The target was a domain of TorR, the bacterial TorCAD operon transcriptional regulatory protein, with the sequence: MKLTKAEYELLVAFSSHPNVVLSRERILNMLSHRVEAPNDRTIDVLIRRMRSKMEVDPKNPQIFVTVHGEGYMFAGD

The starting binder was a 114-residue nanobody with the sequence: DVQLQESGGGLVQAGGSLRLSCAASGSTNPVTMMGWWRQAPGKEREFVARINTGGRATLADSVKGRFTISIDSAENTLALQMNRLKPEDTAVYYCFANIGTLYWGQGTQVTVSS

Co-folded model of the target and the binder:
């Protein structure tokens, strides 16, 4: 599996905080020194790309889970 | 309109046991995972346990060996068996369910007296 730098940094951020709800703002802060000019849409795009690469069914994610009204949670083992 | 209904909370002495239940209803999408968060006053929400419909469970280190999680995937009902309870387990326990996005319930209070 090939990951861009941005995708790799997202994976590191999430896997370091498993089962924790991370807001988009918190994720942006985690990435701000490691990825060029991240913005609000960067997180959603990166999540979609990670789902495409790592989820069995990206339309029914079980690893990169959307938490309604709050952000995302990493549920990988 | 997903509805999550927790039950089974209450007051128990330290060393005692409680069994929490959660029923998920109203979803047109399959439930793929359910679990529990808890929140004590003045503290951040804490992960307790989750289980997928295949029966694979993940528990927080603080509850391993004391708590057991189970799911009836045909009925989308979740149970948390809590044994050897400590005052530190006192919190509101929230059920959550993943149906493509993750939702949570209103919570049930668990109070463990010393």
């Amino acid at each position: 599996m090939k990951l861009t730098k941005a995708e790799y940094e997202l994976l590191v951020a999430f896997s370091s905080h498993p089962n924790v709800v991370l807001s988009r703002e918190r994720i942006l802060n985690m990435l701000s020194h490691r990825v060029e000019a991240p913005n609000d849409r960067t997180i959603d795009v990166l999540i979609r790309r990670m789902r495409s690469k790592m989820e069995v069914d990206p339309k029914n994610p079980q690893i990169f889970v959307t938490v309604h009204g709050e952000g995302y949670m990493f549920a990988g083992d | 309109d997903v509805q999550l209904q927790e039950s089974g909370g209450g007051l128990v002495q330290a060393g005692g046991s409680l069994r929490l239940s959660c029923a998920a209803s109203g979803s047109t999408n399959p439930v793929t995972m359910m679990g529990w968060w808890r929140q004590a006053p003045g503290k951040e929400r804490e992960f307790v346990a989750r289980i997928n419909t295949g029966g694979r469970a993940t528990l927080a280190d603080s509850v391993k060996g004391r708590f057991t999680i189970s799911i009836d995937s045909a009925e989308n009902t979740l149970a948390l068996q809590m044994n050897r309870l400590k005052p530190e387990d006192t919190a509101v326990y929230y059920c959550f369910a993943n149906i493509g996005t993750l939702y949570w319930g209103q919570g049930t209070q668990v109070t463990v007296s010393s």

The site comprised the target's strand residues V65, T66, V67, E70 and M73, together with loops carrying N19, V21, K59 to Q62, H68 and A75 to D77. In the starting design, the binder's CDR3 ran alongside target residues 65 to 68, CDR2 reached target N19, A75 and D77, and the framework met target N19, V21, V67 and E70. Numbering is sequential along each chain and follows no antibody scheme. Every structure and every effect on binding described here came from computation, not experiment.

The first round made the replacement R50Q in CDR2. Binder R50 had formed a salt bridge with target D77, hydrogen-bonded to target N19 and the backbone of A75, and rested against A75. With R50Q, predicted binding got far worse, and the starting design remained the current lead. The variant could not be placed reliably on the target, probably because glutamine lacks the charge and reach needed to tie these loops together.

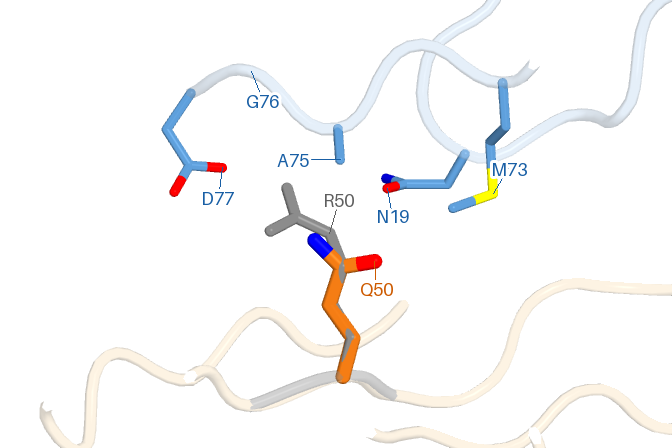
Binder R50Q overlaid on the earlier pose, with the old side chain gray, the new one orange, and target N19, M73, A75, G76 and D77 blue. Dashes in these pictures mark polar contacts in a single prediction; the text goes by what most predictions agree on, which may be fewer bonds.

The second round combined R50Y/L102A, altering the same arginine and a CDR3 leucine that lay against target V65 and V67 and made backbone hydrogen bonds with T66 and H68. Against the current lead, the pair was predicted to lose heavily on binding and was dropped. No dependable binding mode emerged. Removal of the arginine could have sufficed, so the result said little about the alanine.

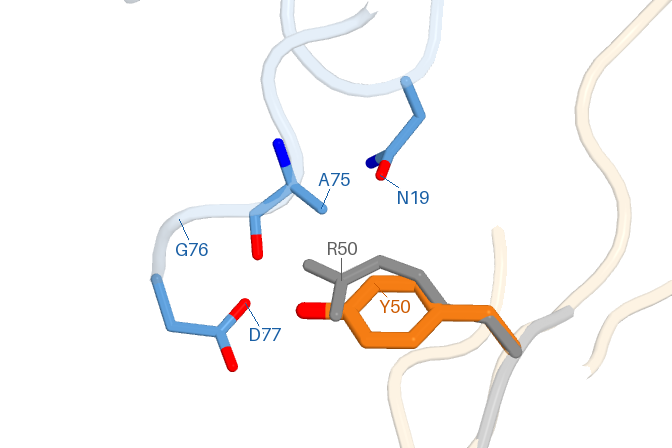
Binder R50Y overlaid on the earlier pose, beside target N19, A75, G76 and D77.

The third round tested T101S in CDR3, where the threonine had leaned on target T66. The outcome was a binder expected to be looser than the current lead, and it was not kept. The serine hydrogen-bonded to the backbone of target T66 and H68, and binder L102 picked up target M73. These gains apparently did not repay the loss of the threonine methyl group, which can both pack and restrain the backbone.

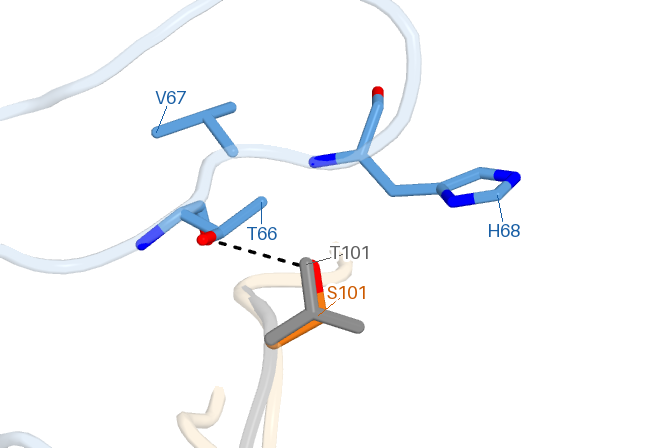
Binder T101S with target T66, V67 and H68.

The fourth round introduced N52I at a CDR2 position that had no persistent contact with the target. Modelled binding got much worse, and the asparagine stayed. The variant had no well-defined placement, which the contacts did not explain. One possibility is that the asparagine helped to shape the loop beside binder R50.

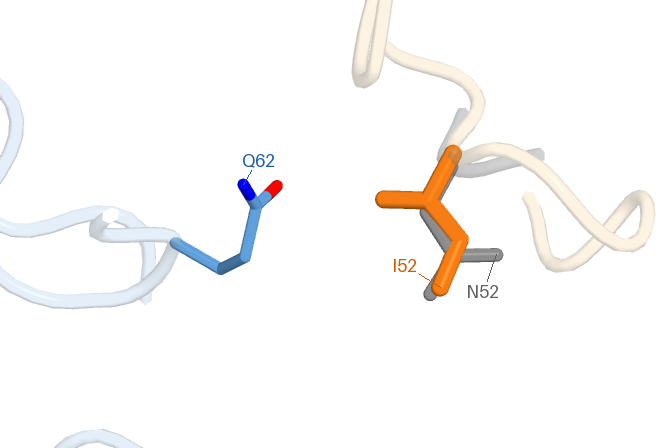
Binder N52I with target Q62.

The fifth round made L102P, at the binder leucine that covered target V65 and V67 and paired through its backbone with T66 and H68. Against the current lead, proline was predicted to lose by a wide margin and was discarded. No credible complex was obtained. Proline has no amide hydrogen to donate and restricts backbone geometry, so it probably broke the pairing with the target strand.

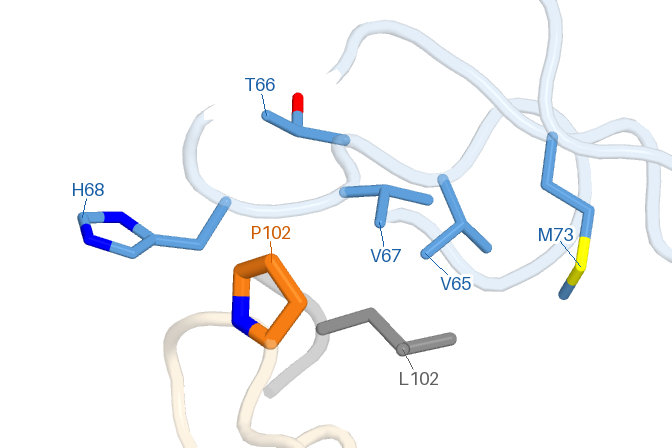
Binder L102P overlaid on the earlier pose, with target V65 to H68 and M73.

The sixth round brought M33F into CDR1, where the methionine had only grazed target V65, M73 and A75. The result was a binder predicted to be tighter, and it became the current lead. The phenylalanine packed against all of these and target Q62, while binder N98 gained contact with target V65. A broad, rigid ring seemed to fill this largely hydrophobic patch better than a flexible chain.

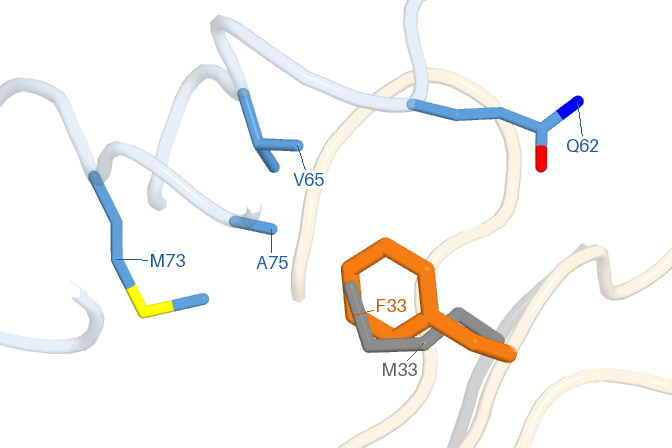
Binder M33F with target Q62, V65, M73 and A75.

The seventh round tried Y103F in CDR3, where the tyrosine had rested on target H68. Computed binding stayed about where it was, and the tyrosine was retained. The phenylalanine made no lasting contact with the target, which suggested that the contact with H68 was worth little.

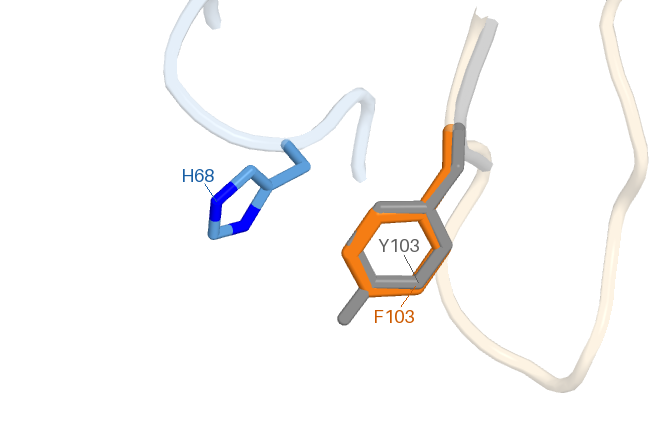
Binder Y103F with target H68.

The eighth round applied L102A alone, shortening the side chain that had lain on target V65 and V67. Against the current lead, it was predicted to win on binding, and it was carried forward with M33F. The alanine gave up target V65 but kept V67 and the backbone bonds to T66 and H68. Binder F96 gained target V67, and binder W37 moved from target V21 to pack against N19 and hydrogen-bond to its backbone. Binder F33 lost target M73, and binder R45 lost its salt bridge to target E70. The smaller residue may have let the interface settle more favorably around the preserved backbone pairing.

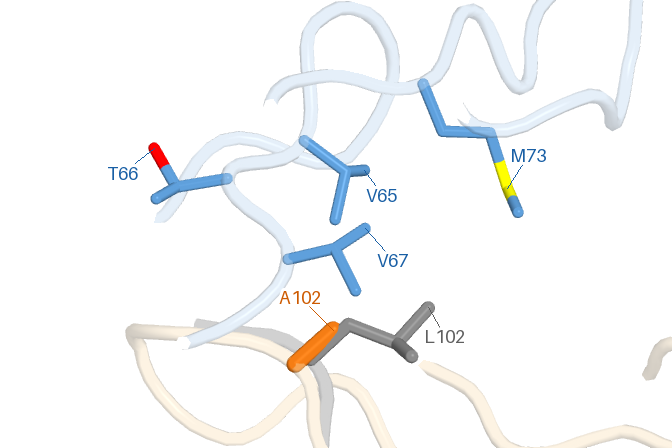
Binder L102A with target V65, T66, V67 and M73.

The ninth round repeated Y103F in this new background, where the tyrosine still touched target H68. The outcome was a binder expected to be on par with the current lead, which was left unchanged. This time the phenylalanine kept the contact with H68. In both backgrounds, the hydroxyl group appeared dispensable.

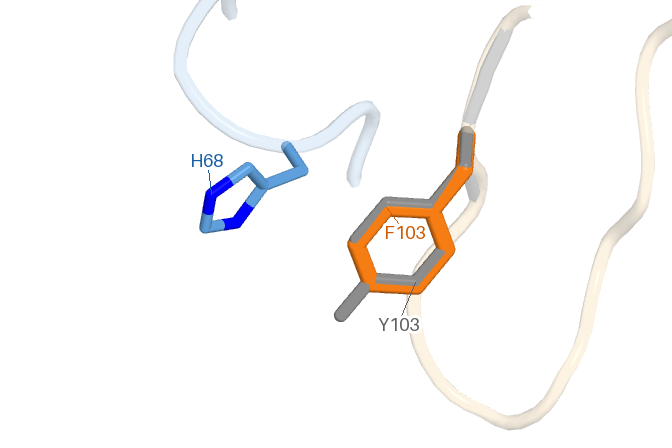
Binder Y103F beside target H68.

The tenth round made F96V at the base of CDR3, where the ring had packed against target V67 and M73. Predicted binding got worse, and valine was not adopted. It had no stable contact with the target. Salt bridges appeared from binder E44 to target R26 and from binder R45 to target E70, and binder W104 reached target V21, but these seemingly failed to offset the lost hydrophobic packing.

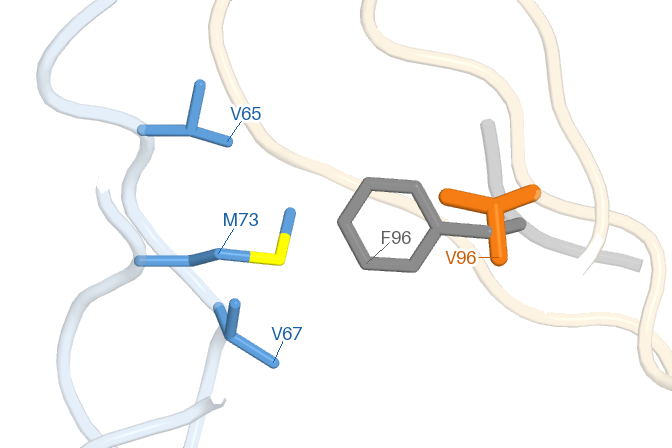
Binder F96V with target V65, V67 and M73.

The eleventh round tested R50S, at the binder arginine that still linked target N19, A75 and D77. Against the current lead, serine was predicted to lose badly and was set aside. The variant found no convincing position on the target, presumably because so short and neutral a side chain could neither span the loops nor pair with the aspartate's charge.

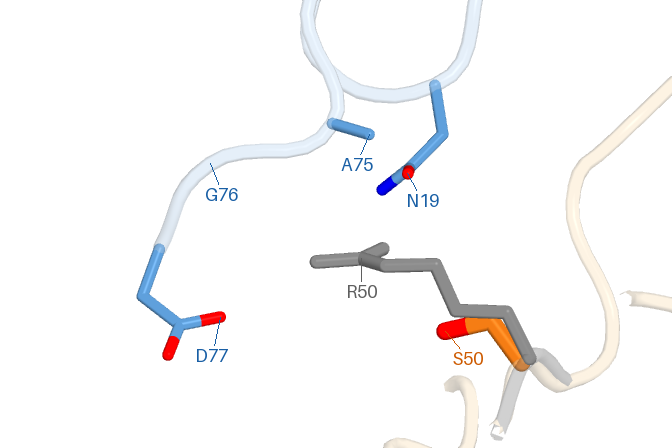
Binder R50S overlaid on the earlier pose, with target N19, A75, G76 and D77.

The twelfth round revisited R50Q, with the arginine's contacts unchanged but binder F33 and A102 now present. The result was a binder modelled as far looser than the current lead, so arginine stayed. Its placement was again unresolved, implying that the gains elsewhere had not relieved the dependence on this polar anchor.

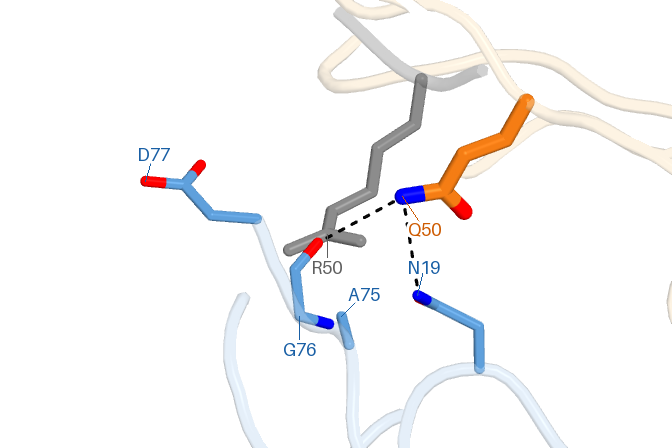
Binder R50Q with target N19, A75, G76 and D77.

The thirteenth round combined T32I/F96L. Binder T32, in CDR1, had touched target Q62, while binder F96 had covered target V67 and M73. With this pair, predicted binding got better, and the variant became the current lead. The isoleucine reached target N60 as well as Q62, whereas the leucine held no steady contact. Binder F33 regained target M73, but binder W37 and N98 stopped packing against target N19 and V65, respectively. Wider coverage of the target loop may have helped, as may repacking around the leucine, but neither replacement was tested alone.

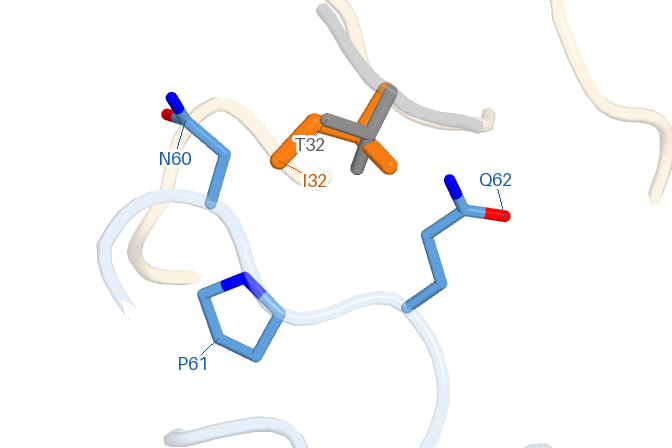
Binder T32I with target N60, P61 and Q62.

The fourteenth round made the reversion A102L, where the alanine had touched target V67 and paired with the backbone of T66 and H68. Against the current lead, leucine was predicted to lose by a large margin, and alanine was kept. No reliable complex emerged, although the starting design had accommodated leucine. The surface now shaped by binder I32, F33 and L96 may have left it too little room.

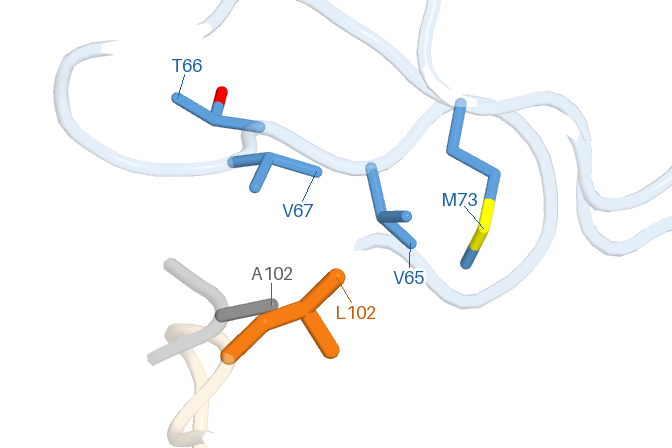
Binder A102L with target V65, T66, V67 and M73.

The fifteenth round tried I32L/R56I. Binder I32 had lain against target N60 and Q62, and binder R56, in CDR2, had only brushed target D77. The outcome was a binder expected to match the current lead, and neither replacement was taken up. The leucine kept the same partners, the new isoleucine made no lasting contact, and binder F33 exchanged target M73 for Q62. Unless opposing effects cancelled, both positions tolerated these changes.

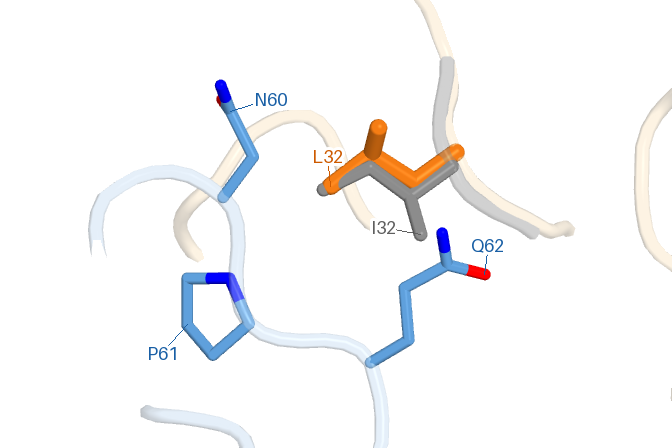
Binder I32L with target N60, P61 and Q62.

The sixteenth round made R50K/R56Y, replacing the binder arginine that engaged target N19, A75 and D77 and the one that skimmed D77. Computed binding got worse, and the current lead stood. The lysine preserved the salt bridge and hydrogen bonds but no longer packed against target A75. The tyrosine remained marginal to target D77, and binder F33 lost target M73. Positive charge seemed enough to hold the binding mode, with arginine's flat guanidinium group perhaps fitting better, although the tyrosine could have shared in the loss.

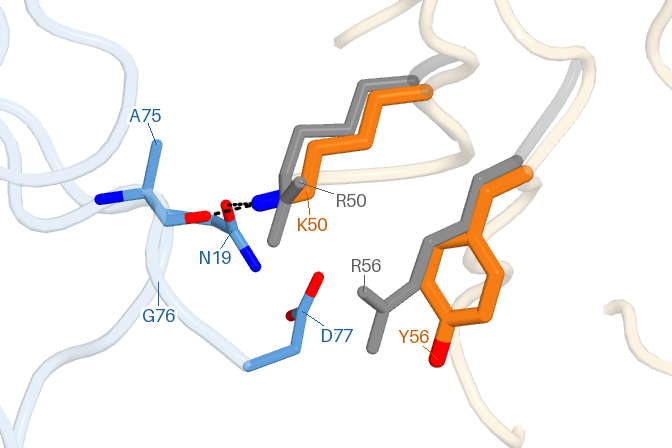
Binder R50K/R56Y with target N19, A75, G76 and D77.

The best design overall came from the thirteenth round, carried T32I/M33F/F96L/L102A, and was predicted to bind far better than the start, with a confidently modelled interface. Its sequence was: DVQLQESGGGLVQAGGSLRLSCAASGSTNPVIFMGWWRQAPGKEREFVARINTGGRATLADSVKGRFTISIDSAENTLALQMNRLKPEDTAVYYCLANIGTAYWGQGTQVTVSS

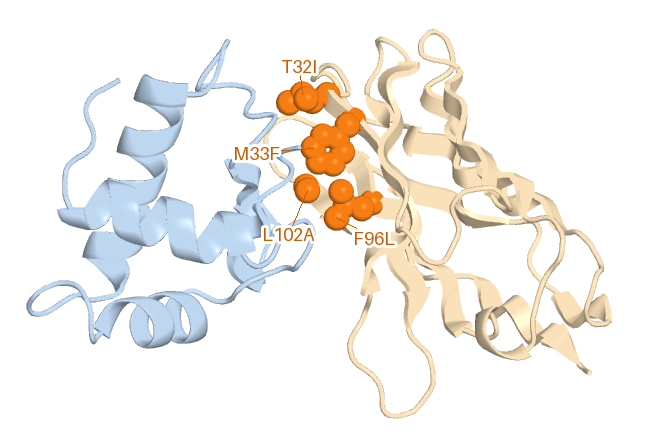
The whole final complex, with the target pale blue, the binder pale orange and the side chains that differ from the start as orange spheres.

Taken together, the predictions favored a binder that combined a polar anchor, a paired backbone and well-fitted hydrophobic side chains. The anchor was arginine at binder position 50, facing target N19, A75 and D77, with binder T58 also hydrogen-bonding to D77. The backbone of binder position 102 paired with target T66 and H68, best with alanine there once binder F33 was present, and with threonine rather than serine at 101. An aromatic ring at binder position 33 suited target V65, M73 and A75, while a branched aliphatic residue at 32, tested only alongside binder L96, covered target N60 and Q62. Binder W37, F47 and W104 supplied framework contacts but were never varied, and binder positions 56 and 103 appeared tolerant of the changes tried alone or without touching the anchor.

The predictions disfavored neutral residues at binder position 50, isoleucine at 52, valine in place of phenylalanine at 96, proline at 102, and a return to leucine at 102 after the surrounding surface had changed. They also did not reward new hydrogen bonds or salt bridges in themselves, since variants at binder positions 96 and 101 gained them while giving up packing and were expected to bind less well.